# Single edits to a minibinder against a DUF192 protein

The target was a DUF192 domain-containing protein from a Gammaproteobacteria bacterium.

Target sequence: MRVYNYTAMEKKRERYKLLKSQLYASALFLLLFVSIVESKDKYLEELIHIPVSIENNLGEKIEFKAYIAQNYKQKRKGLMYIENLPENESMLFHFNPPRDVSMWMKNTVISLDIIFLDSNKKIIKIHRNAEPESLKSIRSVKKAEWVLEINAGLSENYKIDIGNIVSFEVQNTLN

Starting binder sequence: AIWRDVDLDGDYNNPEVQARIDALLASFPDPNDPRRQKVKAMWEELRRTGKGPTQAELDAGDKDTLEAYAAFVDALEA

Predicted starting complex, target first:
């Protein structure tokens, strides 16, 4: 029905990125490059992080360091421009109150597994191998309170599935 | 991934945002670019209702719609 439009969008998105880089080709090139690199490093360092544990159906526990995206600005930035996320690191998004969450891979240059959790921290949906730079919606459909993002392929490798429980403790703070 | 919806609690009704939207509209080399018209429509609707495009509209959107929305979000949040 609509799947066909997405492939054409990817080609236009590539031209759009090229056009943006050409428009910025001159005097600001070096300053933008340095600012982008510094911003990525400082951005993650400024986020609160917590341990997260997932128990799969085999009783195995998989642990991640999770950066917390709690407020509006943090959730809008996510993992944008991050070029290397260590396999033991992740990002945890908080949506309070729970909602049908819509995510996209805009400006996200690495592939991710996107895991939606309900208010009981139970996995209700896993979107595997999200395509870098895609502008297509990735929706929880059911109400999700949390979204956990890990490197692509890890959910399959660690046999993480719908219904698994994710354990973590986040201080109760307003967004 | 990042959160896609424009938040109704964001303060987008201010002169700085208007200036960035005006600059975005002016930046299209072709004034008849369908993406330019879509950005204009999204801005008008956000100002009228406080809401950006719905999830259903974006899911049904063609490539021009999604590119327009991506540029619109950049201007809102620059």

All structures, and every gain, loss or lack of change in binding, were computed rather than measured.

## 1. A70→D

Our model estimated that A70→D, in binder helix 4, left binding essentially unchanged. Alanine had rested against target W104, K106 and L135. Aspartate formed a salt bridge and a backbone hydrogen bond with K106 but lost W104, while binder L66 lost target L135. The polar gains may have offset the lost packing, and alanine was retained.

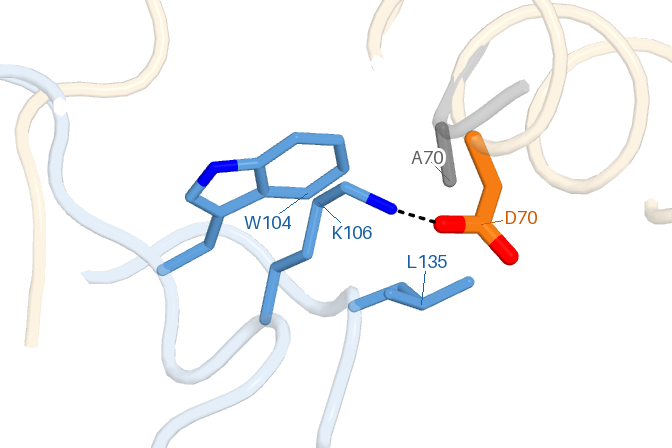
A70→D with target W104, K106 and L135; in close-ups, the old side chain is gray, the new one orange and target residues blue. The close-ups each come from a single predicted structure, whose polar contacts are dashed; a bond that most other predictions lack is treated as absent in the text.

## 2. Q55→M

With Q55→M, predicted binding came out about equal to that of the working design. Glutamine, in binder helix 3, had touched target R139, and the flexible methionine also reached D100 and S102. Nonpolar contact with such polar residues may have been worth little. Glutamine stayed.

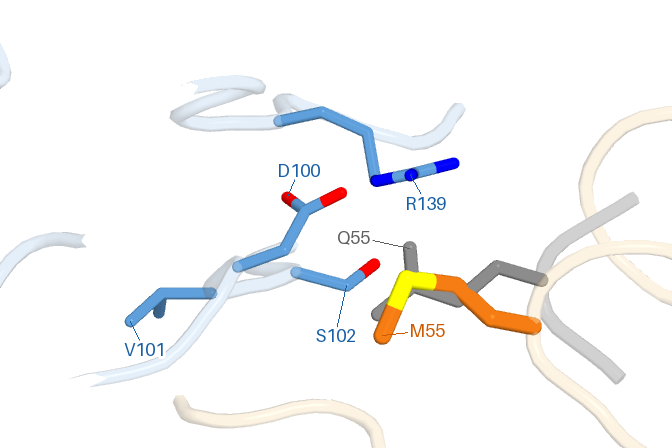
Q55→M with target D100, V101, S102 and R139.

## 3. K63→S

The K63→S mutant brought no predicted gain or loss and was set aside. Neither side chain at this helix 4 position contacted the target consistently, which fitted the neutral result, although binder W3 lost a backbone hydrogen bond to target R76.

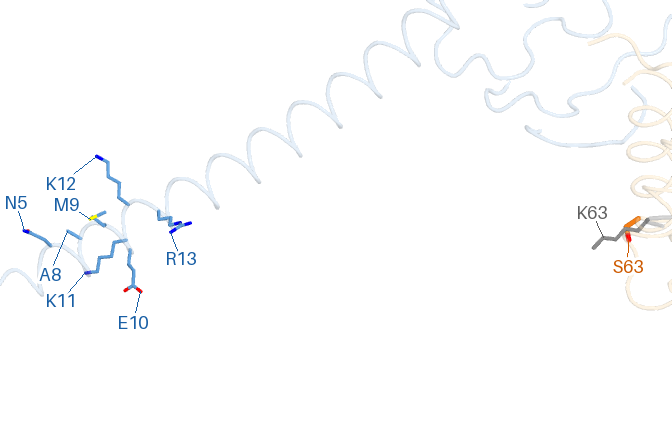
K63→S with target N5 and A8 through R13.

## 4. Y69→F

With Y69→F, the binder was predicted to grip the target about as well as before. Both rings packed from helix 4 against target W104, suggesting that the tyrosine hydroxyl added little. The edit was not adopted.

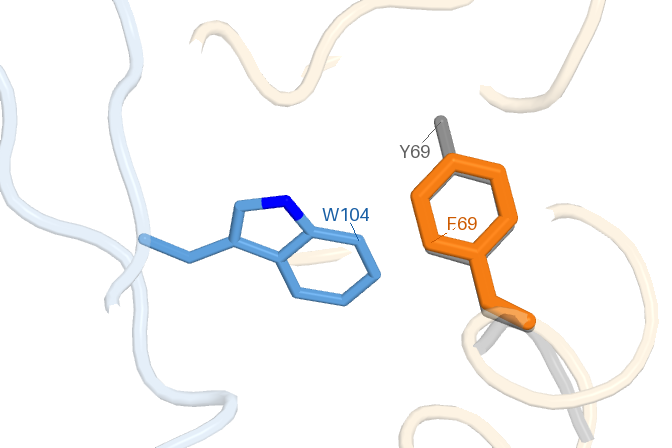
Y69→F with target W104.

## 5. W3→F

Predicted binding after W3→F was stronger, and this mutant became the working design. In the binder's N-terminal loop, tryptophan had lain against target Y72, K75, F95 and R99. Phenylalanine was modelled against target S102 and M103 instead, keeping the backbone hydrogen bond to R76 but losing that to K75. The smaller ring may have let the loop resettle, but the contacts did not clearly explain the gain.

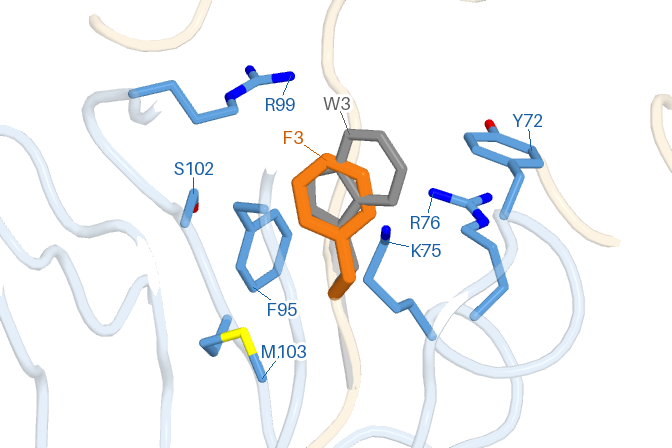
W3→F with target Y72, K75, R76, F95, R99, S102 and M103.

## 6. I2→Q

Our model estimated that I2→Q diminished binding, so isoleucine stayed. In the working design, this loop residue had packed only on target R76. Glutamine added target M80, W104 and K106, paired with the W104 backbone, and hydrogen-bonded to T108 and the K106 backbone. These richer contacts did not account for the loss, though stripping water from an amide beside M80 and W104 may have been costly.

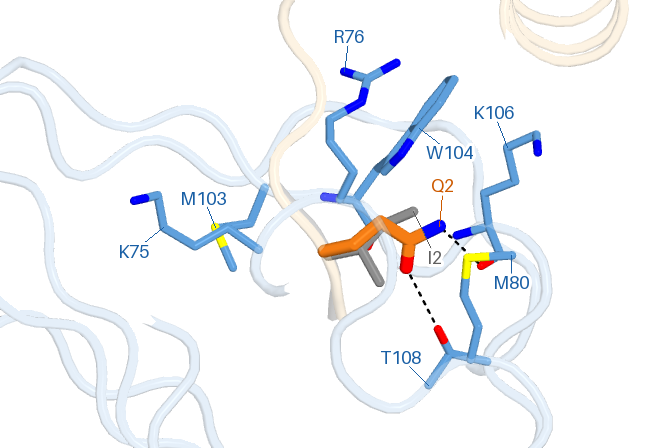
I2→Q with target K75, R76, M80, M103, W104, K106 and T108.

## 7. V73→E

With V73→E, predicted binding came out stronger than for the working design, and the edit was carried forward. Valine, in helix 4, had only grazed target R76. The longer, negatively charged glutamate packed against R76 and formed salt bridges with both it and target K106, the likely source of the gain. Hydrogen bonds also appeared from binder D5 to target Y72 and from the binder A70 backbone to K106.

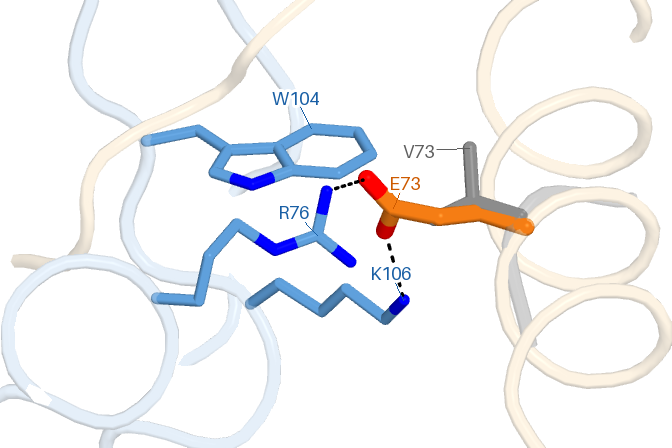
V73→E with target R76, W104 and K106.

## 8. R4→K

The R4→K mutant was predicted to bind far worse and was dropped. Arginine, in the N-terminal loop, had packed on target W104 and S137 and hydrogen-bonded to S137 and the backbones of S102 and L135. Lysine kept those bonds and traded packing on S137 for S102 and M103. So small a change did not explain the loss, but positive charge alone was evidently insufficient.

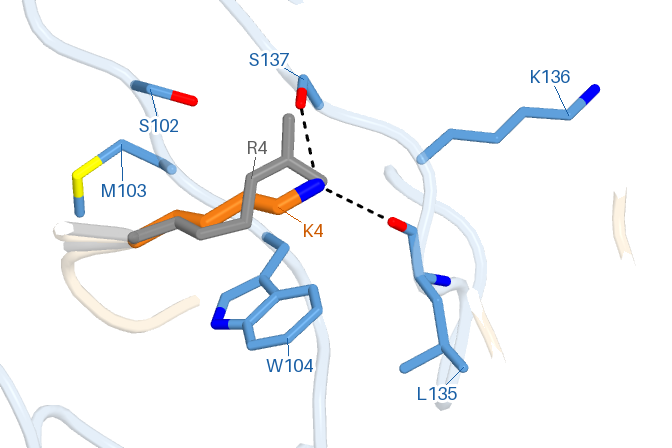
R4→K with target S102, M103, W104, L135, K136 and S137, the old binder laid onto the new pose.

## 9. F3→M

With F3→M, the binder was predicted to grip the target less well, and phenylalanine stayed. In the current working design, the ring occupied the site formed by target Y72, K75, F95 and R99. Methionine exchanged R99 for R76, and binder D5 lost its hydrogen bond to Y72. A flat ring probably suited this partly aromatic site better than a flexible chain.

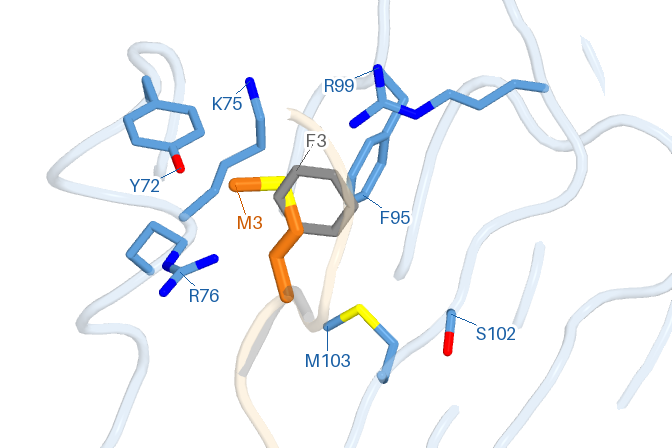
F3→M with target Y72, K75, R76, F95, R99, S102 and M103.

## 10. F3→W

Predicted binding after F3→W was about the same, so phenylalanine was retained. Like methionine, tryptophan touched target R76 instead of R99 and cost binder D5 its bond to target Y72. However, binder D7 gained a salt bridge with R99, and binder E77 a hydrogen bond to Y72. Either ring seemed acceptable here, and phenylalanine's earlier advantage did not recur with binder E73 present.

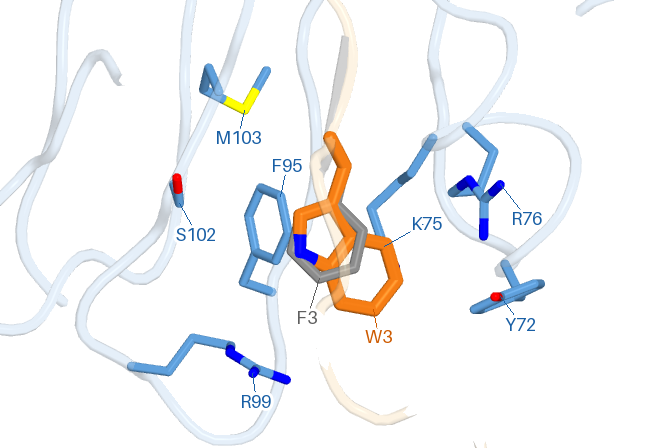
F3→W with target Y72, K75, R76, F95, R99, S102 and M103.

## 11. L66→E

Our model estimated that L66→E greatly diminished binding, and it was rejected. Leucine had made a hydrophobic contact from helix 4 to target L135. The mutant could not be placed reliably on the target, so its contacts were unknown, but a carboxylate would be a poor partner for that nonpolar side chain.

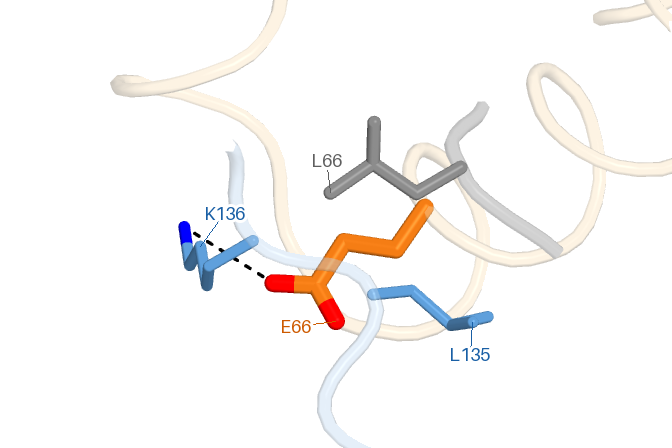
L66→E with target L135 and K136.

## 12. E73→R

With E73→R, predicted binding came out far weaker than for the working design, which kept its glutamate. No dependable model of the complex emerged. Reversing the charge presumably replaced the salt bridges to target R76 and K106 with repulsion, consistent with glutamate's earlier advantage over neutral valine.

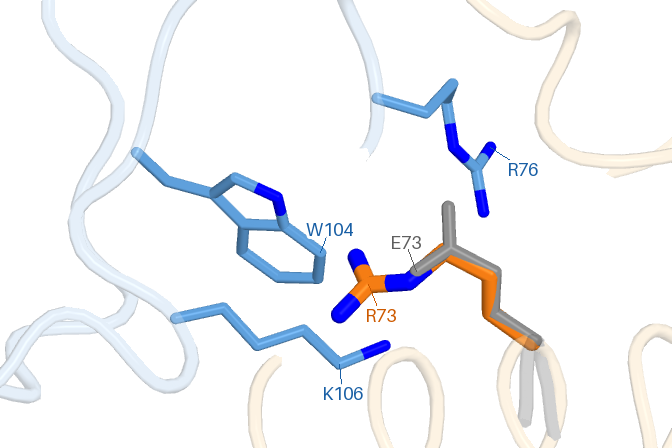
E73→R with target R76, W104 and K106, the mutant laid onto the earlier design's pose.

## 13. L58→Y

The L58→Y mutant was discarded, with far worse predicted binding. Leucine, in helix 3, had only brushed target S137, and the mutant's position on the target was uncertain. That marginal contact did not explain the loss; the bulkier ring may have crowded the interface or disturbed the binder's own packing.

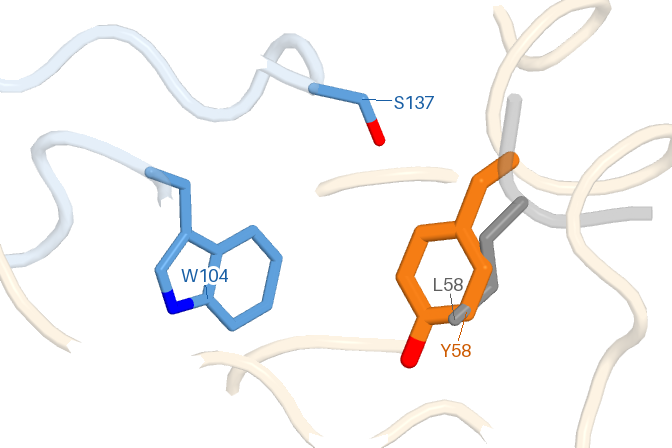
L58→Y with target W104 and S137.

## 14. R4→M

With R4→M, the binder was predicted to grip the target better, and this mutant became the working design. Methionine gave up arginine's hydrogen bonds to target L135 and S137, kept the backbone pairing with S102, and packed along S102, M103, W104 and S137. Binder I2 also reached target K106, the binder F3 backbone bonded to target R76, and binder D7 formed a salt bridge with target R99. Since lysine had made similar local contacts and fared far worse, the site may have preferred a long side chain without a charge.

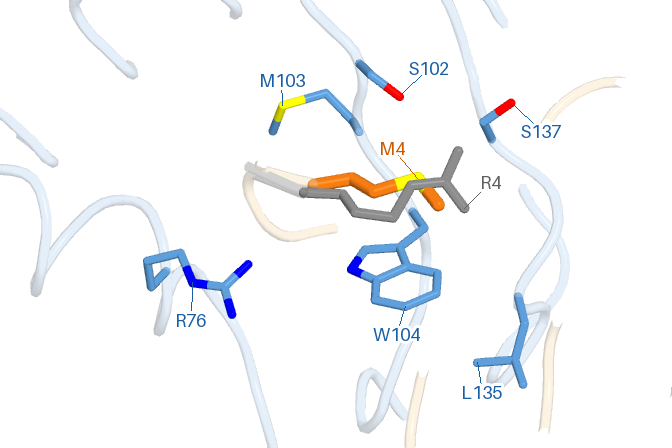
R4→M with target R76, S102, M103, W104, L135 and S137.

## 15. L66→I

Predicted binding after L66→I was far weaker, and leucine stayed. Leucine had packed on target L135 and K136, whereas isoleucine reached only L135. Binder A70 also lost its contacts with target K106, and binder D59 its hydrogen bond to target S137. Branching closer to the backbone may have shifted how helix 4 sat. Together with the glutamate result, this suggested that shape mattered as well as hydrophobicity.

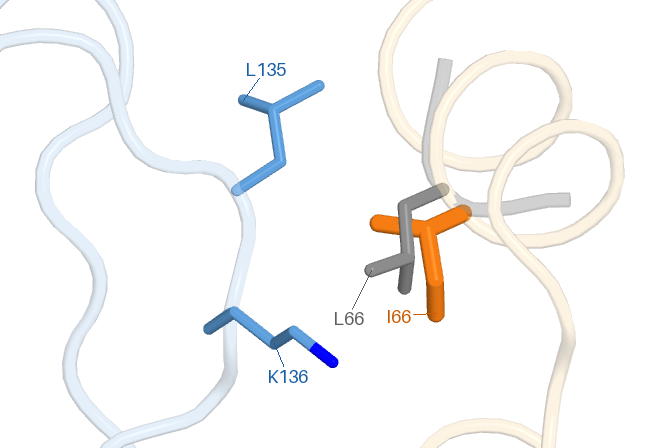
L66→I with target L135 and K136.

## 16. I2→L

Our model estimated that I2→L did not appreciably change binding, so it was not adopted. Leucine lost target K77 but preserved isoleucine's packing on R76, M80, W104 and K106 and its backbone pairing with W104. Having fared worse with glutamine, this position appeared to prefer a nonpolar side chain, with some latitude in shape.

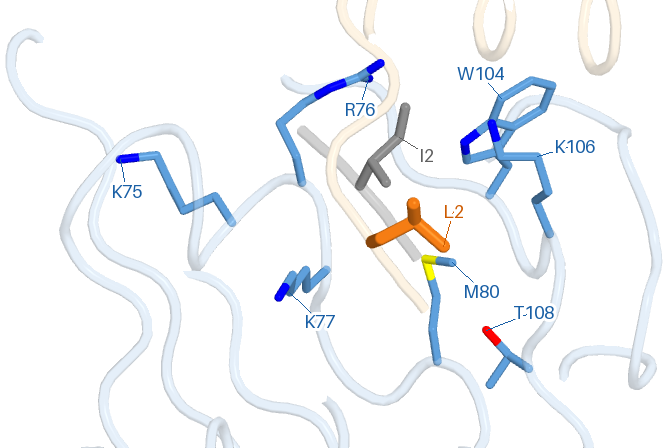
I2→L with target K75, R76, K77, M80, W104, K106 and T108.

## 17. F3→T

With F3→T, predicted binding came out far weaker than for the working design, and phenylalanine was kept. The mutant gave no trustworthy binding arrangement. Short, polar threonine probably could not fill the space among target Y72, K75, F95 and R99, extending the trend from aromatic rings to methionine.

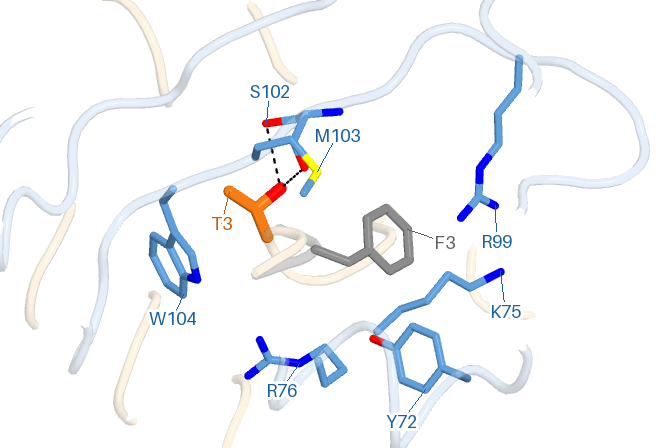
F3→T with target Y72, K75, R76, R99, S102, M103 and W104.

## The final design and what the predictions favored

The best design carried W3→F + R4→M + V73→E. Its interface was modelled with confidence, and its predicted binding was far better than that of the starting binder.

Final binder sequence: AIFMDVDLDGDYNNPEVQARIDALLASFPDPNDPRRQKVKAMWEELRRTGKGPTQAELDAGDKDTLEAYAAFEDALEA

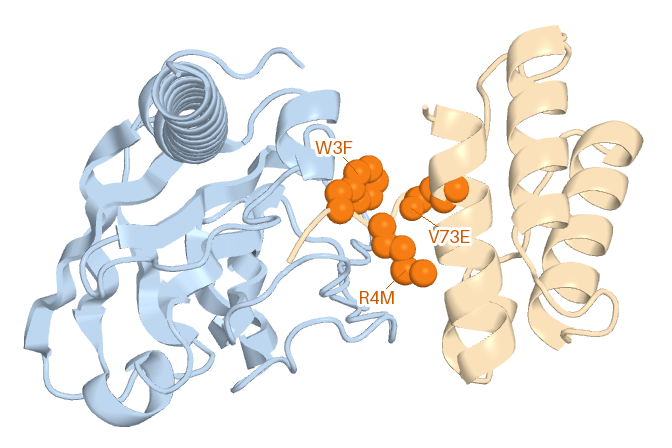
The final complex, with the target pale blue, the binder pale orange and side chains differing from the start as orange spheres.

The predictions favored an N-terminal binder loop whose positions 2 to 4 hydrogen-bonded through their backbone to target W104, K75 and S102. The preferred side chains were isoleucine or leucine at 2, beside target M80 and W104; an aromatic ring at 3, against target Y72 and F95; and methionine at 4, along target S102 to W104.

In binder helix 4, they favored leucine at 66 against target L135, and accepted either tyrosine or phenylalanine at 69 against target W104. Glutamate was preferred at 73, where it joined binder D74 and E77 in facing the positive charges of target R76 and K106. Binder positions 55, 63 and 70 tolerated the edits tried.

The substitutions to avoid, by prediction, were glutamine at binder position 2, non-aromatic residues at 3, lysine at 4, tyrosine at 58, glutamate or even isoleucine at 66, and positive charge at 73.